User: A tyrosine on one of the target's helices has several binder side chains gathered around it. The target is a rhodanese domain-containing protein from Pradovirus, possibly just one domain of it, and the design is a minibinder.

Target sequence: MIHDNSAIHDARLSEIAAMLKEQGFKNVGIFKSGSAYYGRENPPDYDIVVRLLNCNLSNWIGLMKDLGWSDCAEDAGCIPIGGDGRTPGYGQVWCSVRKDDVNIIATTEDVWFYREQAATELVRKFASEEGEPLPKEEVIELFRLVRDGKEAG

Starting binder: DLIAEVERLKAEGADEDGFSVLHDDPRIDEVLLRIALEDDPELKAAYEASGNISEAYKRVVARRERLAESL

Structure prediction before any mutation:
Amino acid sequence: MIHDNSAIHDARLSEIAAMLKEQGFKNVGIFKSGSAYYGRENPPDYDIVVRLLNCNLSNWIGLMKDLGWSDCAEDAGCIPIGGDGRTPGYGQVWCSVRKDDVNIIATTEDVWFYREQAATELVRKFASEEGEPLPKEEVIELFRLVRDGKEAG
Amino acid sequence: DLIAEVERLKAEGADEDGFSVLHDDPRIDEVLLRIALEDDPELKAAYEASGNISEAYKRVVARRERLAESL
Repeated sequence: MIHDNSAIHDARLSEIAAMLKEQGFKNVGIFKSGSAYYGRENPPDYDIVVRLLNCNLSNWIGLMKDLGWSDCAEDAGCIPIGGDGRTPGYGQVWCSVRKDDVNIIATTEDVWFYREQAATELVRKFASEEGEPLPKEEVIELFRLVRDGKEAG
Repeated sequence: DLIAEVERLKAEGADEDGFSVLHDDPRIDEVLLRIALEDDPELKAAYEASGNISEAYKRVVARRERLAESL
């Protein structure tokens, strides 16, 4: 069964957008993602992906820590910014900060941002057509299909 | 250029500060799906034939698994 979490997810997004405007950000790309967006019952958090212009991720993390957010690299359960050096791509161009039940995934890279949004919408459409949320392994496979656009050759 | 098209459509719906938070534009959803499929021509063709991404994916995966088993 697909659960509609949009009321809460949209409320969280509006709060984040308002905070970003208060901090002076302009031209921010934003989309909802994560298991709450894919229809999970009782999601553990609400993922929000942002594309930032004229900002680097180190300064972003510093700002967010000053506002009380936790840097994902300092949490045991998070993937560090930049990855392990053996994994291609995405960990080197994005970061994650968390507060309460919100996870903000931020990037400064347009191609990564739009491919991530495309993968998010593919997974959501897939779950909707199945009539139930996808297993985590299938979500991972669908994101992998979209992230680089081709297999390693 | 599909990414440029999404960016243009999002700009049309952006607020006074340029925030593009809209998910309810079918044109954006369609272009995003095309981005998702652009590097998998087999899956794209299967989706265009059936109109259902879940069915298309299952058929393509099943065919790829049969091919892998015969190698």

How does the binder sit?

Advisor: Its first helix meets that tyrosine, target Y114. A short strand pairs with the target's strand at V28, and later helices cover target A118, L122 and F126. All structures and binding effects here are computed, and none is measured. Each step changes the binder and is compared with the parent, the best design so far.

User: What happens to binding with D17->K and K58->L?

Advisor: Predicted binding gets much weaker. Binder loop residue D17 forms salt bridges with target K21 and K26, and K58, in the fourth helix, forms one with target E130. The variant has no reliable placement. A lysine facing lysines probably repels, and leucine cannot pair with an acid, but either swap could be responsible.

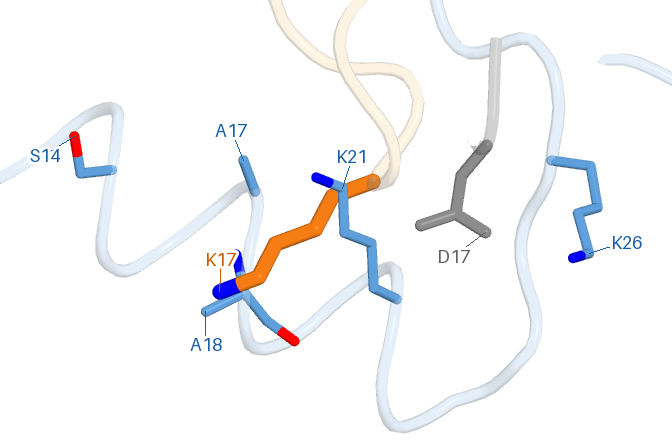
D17->K laid onto the parent's pose near target K21 and K26, with the old side chain gray, the new one orange and target residues blue. The close-ups each come from a single predicted structure, whose polar contacts are dashed; a bond that most other predictions lack is treated as absent in the text.

User: Are D40->N and Y47->Q an upgrade over the parent?

Advisor: No, they are a predicted sideways move, so the parent stays. In a binder loop, D40 only grazes target L145, whereas asparagine rests against it and hydrogen-bonds to its backbone. In the third helix, glutamine gives up Y47's contact with target K125, which binder L33 also loses. The gain and losses may cancel.

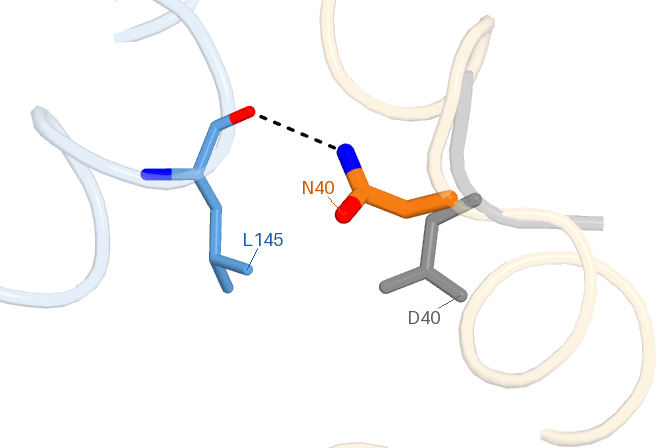
D40->N beside target L145.

User: If the parent acquires I35->T, which way does binding move?

Advisor: Sharply downward, in the prediction. I35, in the binder's second helix, lies against target A118, and with threonine the complex cannot be modelled with confidence. This swap comes alone, so the position matters. A smaller, polar side chain probably covers the alanine poorly and may also weaken the helix.

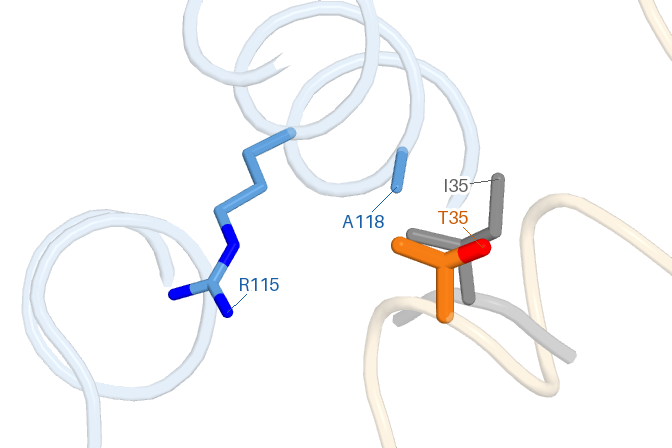
I35->T near target R115 and A118.

User: Do E7->R and H23->Q make the binder stick better?

Advisor: Yes, predicted binding improves, and both carry forward. In the first helix, E7 pairs with target R51 but sits near the like-charged D110. Arginine bridges to D110 instead and still touches Y114. Binder loop residue H23 hardly reaches target K32, while glutamine nestles against F31, K32 and Y37, hydrogen-bonding to Y37, E121 and the K32 backbone. Both changes look helpful, but their shares cannot be separated.

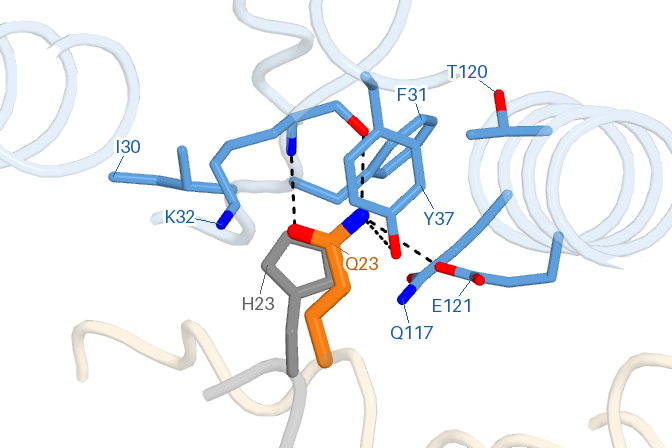
H23->Q among target F31, K32, Y37 and E121.

User: What do L32->F and Y57->S do to binding?

Advisor: They are expected to weaken it greatly. In the second helix, phenylalanine touches the same target residues as leucine: Q117, A118 and E121. In the fourth, Y57 covers target F126 and L142 and hydrogen-bonds to E141, while serine keeps only F126. Uncovering that hydrophobic patch is a plausible cost, though the bulkier F32 may contribute.

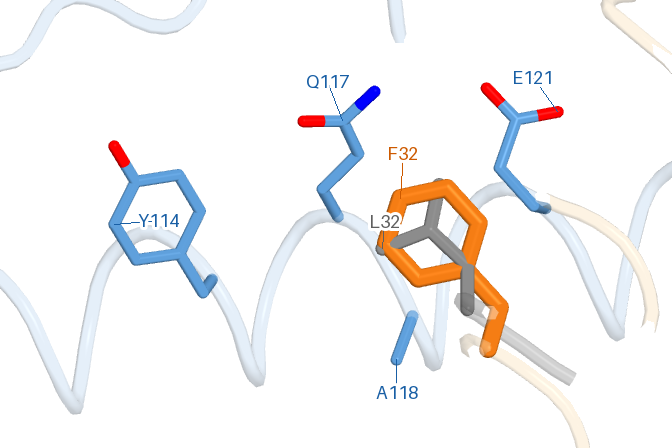
L32->F beside target Q117, A118 and E121.

User: Is the pair I3->N and D15->G an upgrade?

Advisor: No, it is a large predicted downgrade. I3, in the binder's first helix, leans on target Y114, and loop residue D15 makes a salt bridge with target K21. The variant's position is too uncertain to read contacts from. Losing a greasy contact, losing a charge pair or loosening the loop could each hurt.

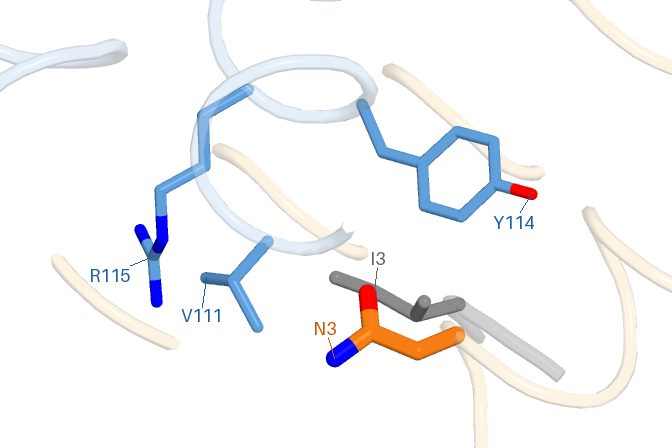
I3->N near target V111, Y114 and R115.

User: Suppose the parent takes V6->F and Y47->N. Where does binding go?

Advisor: Far downward, by the prediction. Binder V6 touches target Y114, and phenylalanine adds Q117, but binder R7 and K10 both lose their packing against Y114. N47 also lets go of target K125. Since Y47->Q drops that contact in a pair with little net effect, crowding around the target's tyrosine seems the likelier cause.

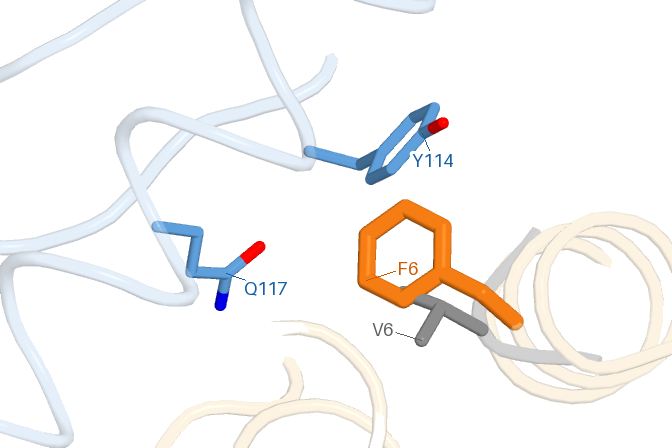
V6->F beside target Y114 and Q117.

User: Does the binder hold on better with D15->N and Q23->R?

Advisor: No, modelled binding is much worse, and no dependable pose emerges. Asparagine removes the charge that pairs with target K21. Arginine may be too long for the niche where Q23 hydrogen-bonds to target K32, Y37 and E121. This step cannot tell those costs apart.

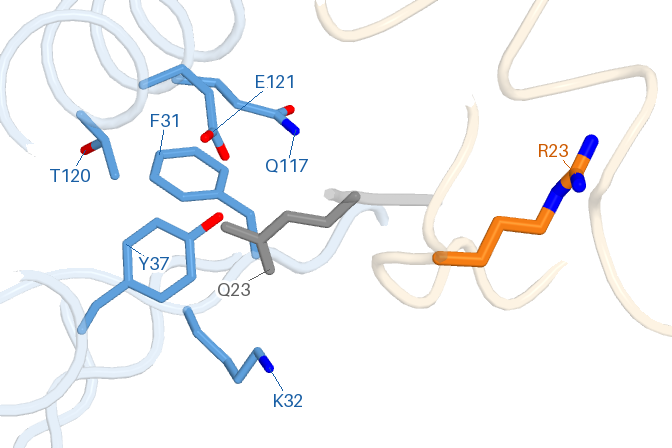
Q23->R laid onto the parent's pose near target F31, K32, Y37 and E121.

User: What happens if we go with D39->Q?

Advisor: Predicted binding improves, and the swap joins the parent. D39, in the second helix, bridges to target R115 and touches G149. Glutamine merely brushes R115 and the stretch from L145 to K150, and binder E38 loses its own bridge to R115. Elsewhere, binder V21 gains target L13 and binder D24 hydrogen-bonds to target Y37. The local contacts don't explain the gain.

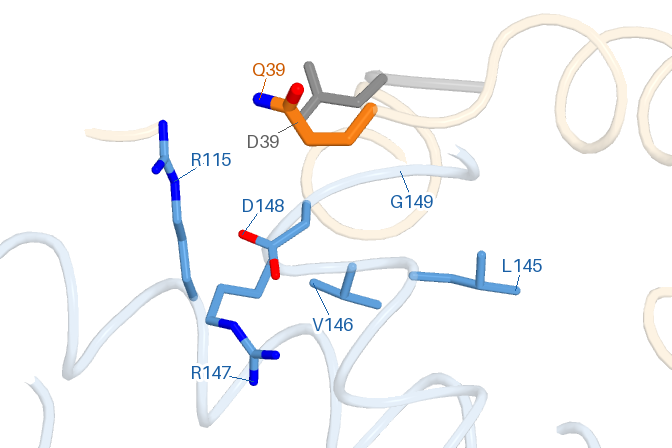
D39->Q near target R115 and L145 through G149.

User: Do R7->V, D15->N and N52->E upgrade the parent?

Advisor: No, they are a predicted downgrade. Valine keeps target Y114 but loses the bridge to D110, and N15 loses the bridge to target K21. In the loop before the fourth helix, E52 puts an acid beside target E129. All look electrostatically unfavorable. D15->N still allows a pose here, hinting that Q23->R is the more disruptive half of the earlier pair.

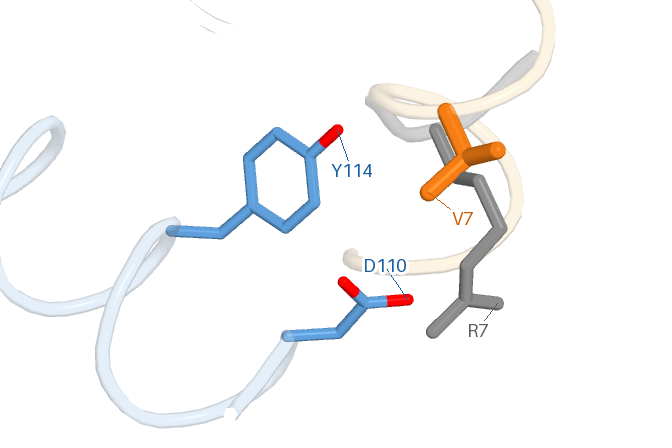
R7->V near target D110 and Y114.

User: Which direction does binding take with F19->I and L33->F?

Advisor: It is predicted to fall steeply. F19, on the binder's strand, fits among target A17, L20, K21, F25, V28 and I30, and isoleucine retains only K21. In the second helix, F33 adds target L122 to leucine's contact with K125, while binder Y47 loses K125. Emptying the largely hydrophobic pocket around F19 is the likelier cause.

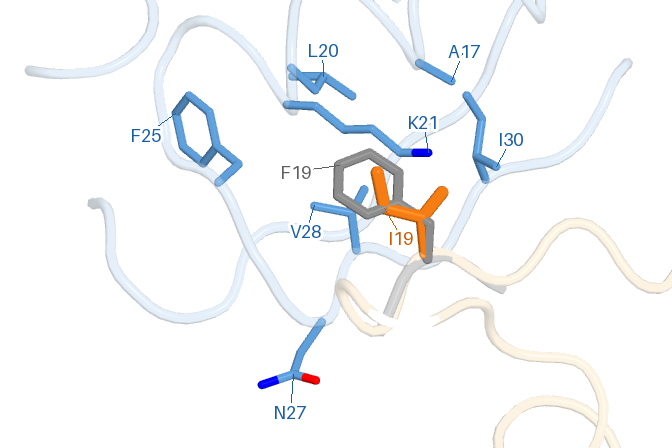
F19->I among target A17, L20, K21, F25, V28 and I30.

User: Do L32->F and R64->N tighten binding?

Advisor: No, computed binding is far worse. F32 keeps target Q117 and A118 and adds E121, while asparagine in the fourth helix drops R64's contact with target K150. Both steps containing L32->F fare badly, which suggests the ring is too bulky here, although it is never tried alone.

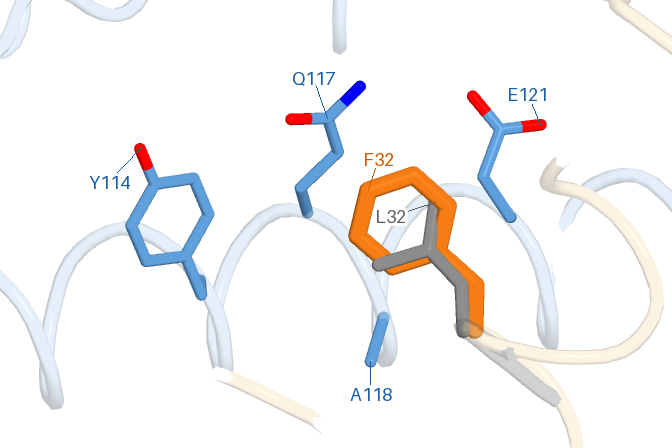
L32->F near target Y114, Q117, A118 and E121.

User: What comes of K10->Q?

Advisor: Very little; predicted binding is roughly unchanged, and K10 stays. Both side chains reach from the first helix to touch target Y114 and hydrogen-bond to Q117. Glutamine adds a hydrogen bond to Y114, while binder D24 loses its links to target Y37 and R124. Position 10 apparently has little need of a charge.

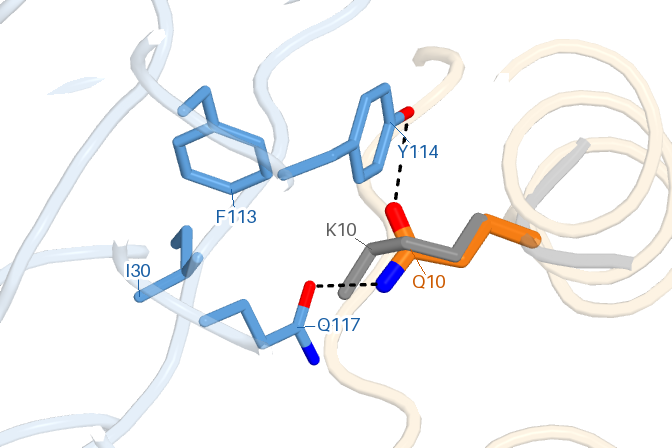
K10->Q beside target Y114 and Q117.

User: Would D40->E with K58->Y be an upgrade?

Advisor: No, the prediction is a downgrade. E40 settles against target L145, which aspartate only skims. Y58 touches target F126 and E138 and hydrogen-bonds to E138, but gives up the salt bridge to E130. That bridge may be worth more than the new contacts, though the swap at position 40 could share the blame.

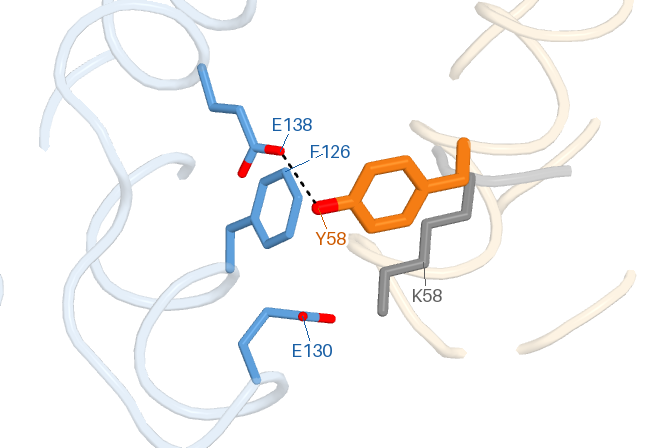
K58->Y near target F126, E130 and E138.

User: If the parent picks up N52->D and I53->K, how does binding shift?

Advisor: Strongly downward, as modelled. I53, at the start of the fourth helix, sits against target L122, K125, F126 and E129, with a backbone hydrogen bond to E129. Lysine keeps only a faint touch on E129, D52 loses its contact with that residue, and binder S54 comes away from target F126. Charges probably suit neither the greasy patch nor, if negative, the spot beside E129.

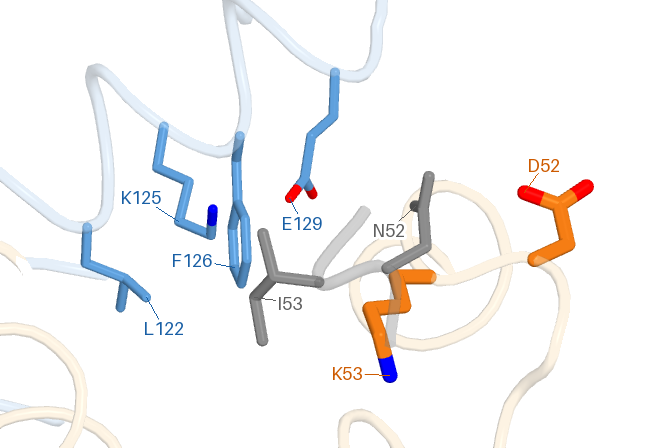
I53->K and N52->D near target L122, K125, F126 and E129.

User: Does V21->A help the binder stick?

Advisor: No, predicted binding becomes much worse. V21, just past the binder's strand, contacts target L13 and I30, which alanine scarcely reaches. Binder F19 loses I30 too. With no other swap involved, valine's extra bulk appears to hold this hydrophobic cluster together.

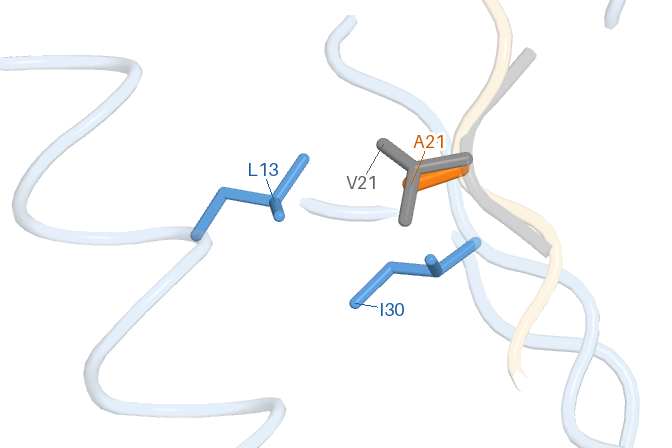
V21->A beside target L13 and I30.

User: What happens with I3->Y, N52->R and L67->A?

Advisor: Predicted binding improves, and all are kept. I3 touches only target Y114, whereas tyrosine spans V111, Y114 and R115 and hydrogen-bonds to R115. R52 keeps the contact with target E129 and adds a hydrogen bond to its backbone. Position 67, in the fourth helix, has no lasting target contact either way. Binder Q39 also gains hydrogen bonds to the backbone of target V146 and K150. Y3 and R52 are plausible contributors, but neither is isolated.

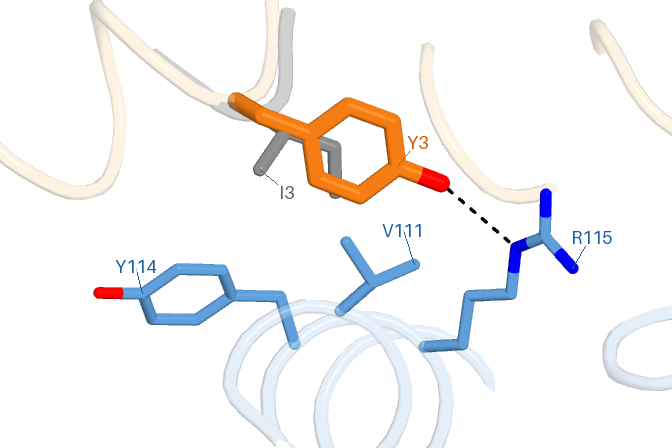
I3->Y beside target V111, Y114 and R115.

User: Which design is best overall?

Advisor: The one carrying I3->Y, E7->R, H23->Q, D39->Q, N52->R and L67->A. It is predicted to bind far better than the start, with a confidently modelled interface.

Final binder: DLYAEVRRLKAEGADEDGFSVLQDDPRIDEVLLRIALEQDPELKAAYEASGRISEAYKRVVARRERAAESL

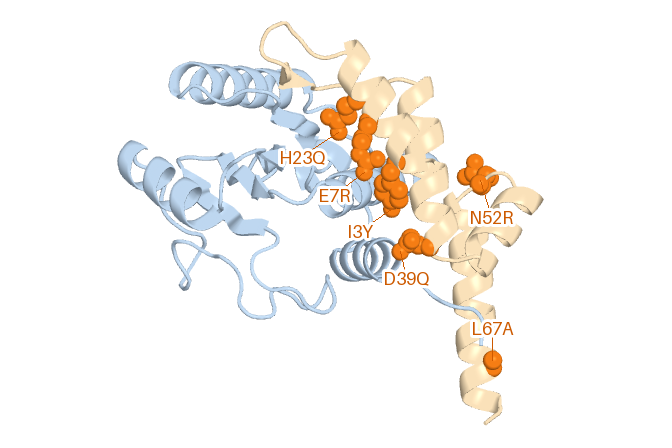
The final complex, with the target pale blue, the binder pale orange and side chains that differ from the start as orange spheres.

User: What does this target want from a binder?

Advisor: The predictions favor well-fitted hydrophobic side chains: binder F19 and V21 on the patch around target I30, L32 and I35 over target A118, and I53 and Y57 around target F126. Single swaps support V21 and I35 most directly. Around target Y114, they favor tyrosine at binder position 3, a compact valine at 6 and a long hydrogen-bonding side chain at 10.

At the edges, they favor acids at binder 15 and 17 facing target K21 and K26, bases at 7, 52 and 58 near target D110, E129 and E130, and glutamines at 23 and 39. Much of that rests on combined swaps. They argue against shrinking the hydrophobic anchors or making them polar, putting phenylalanine at 6 or 32, and introducing like charges opposite the target's.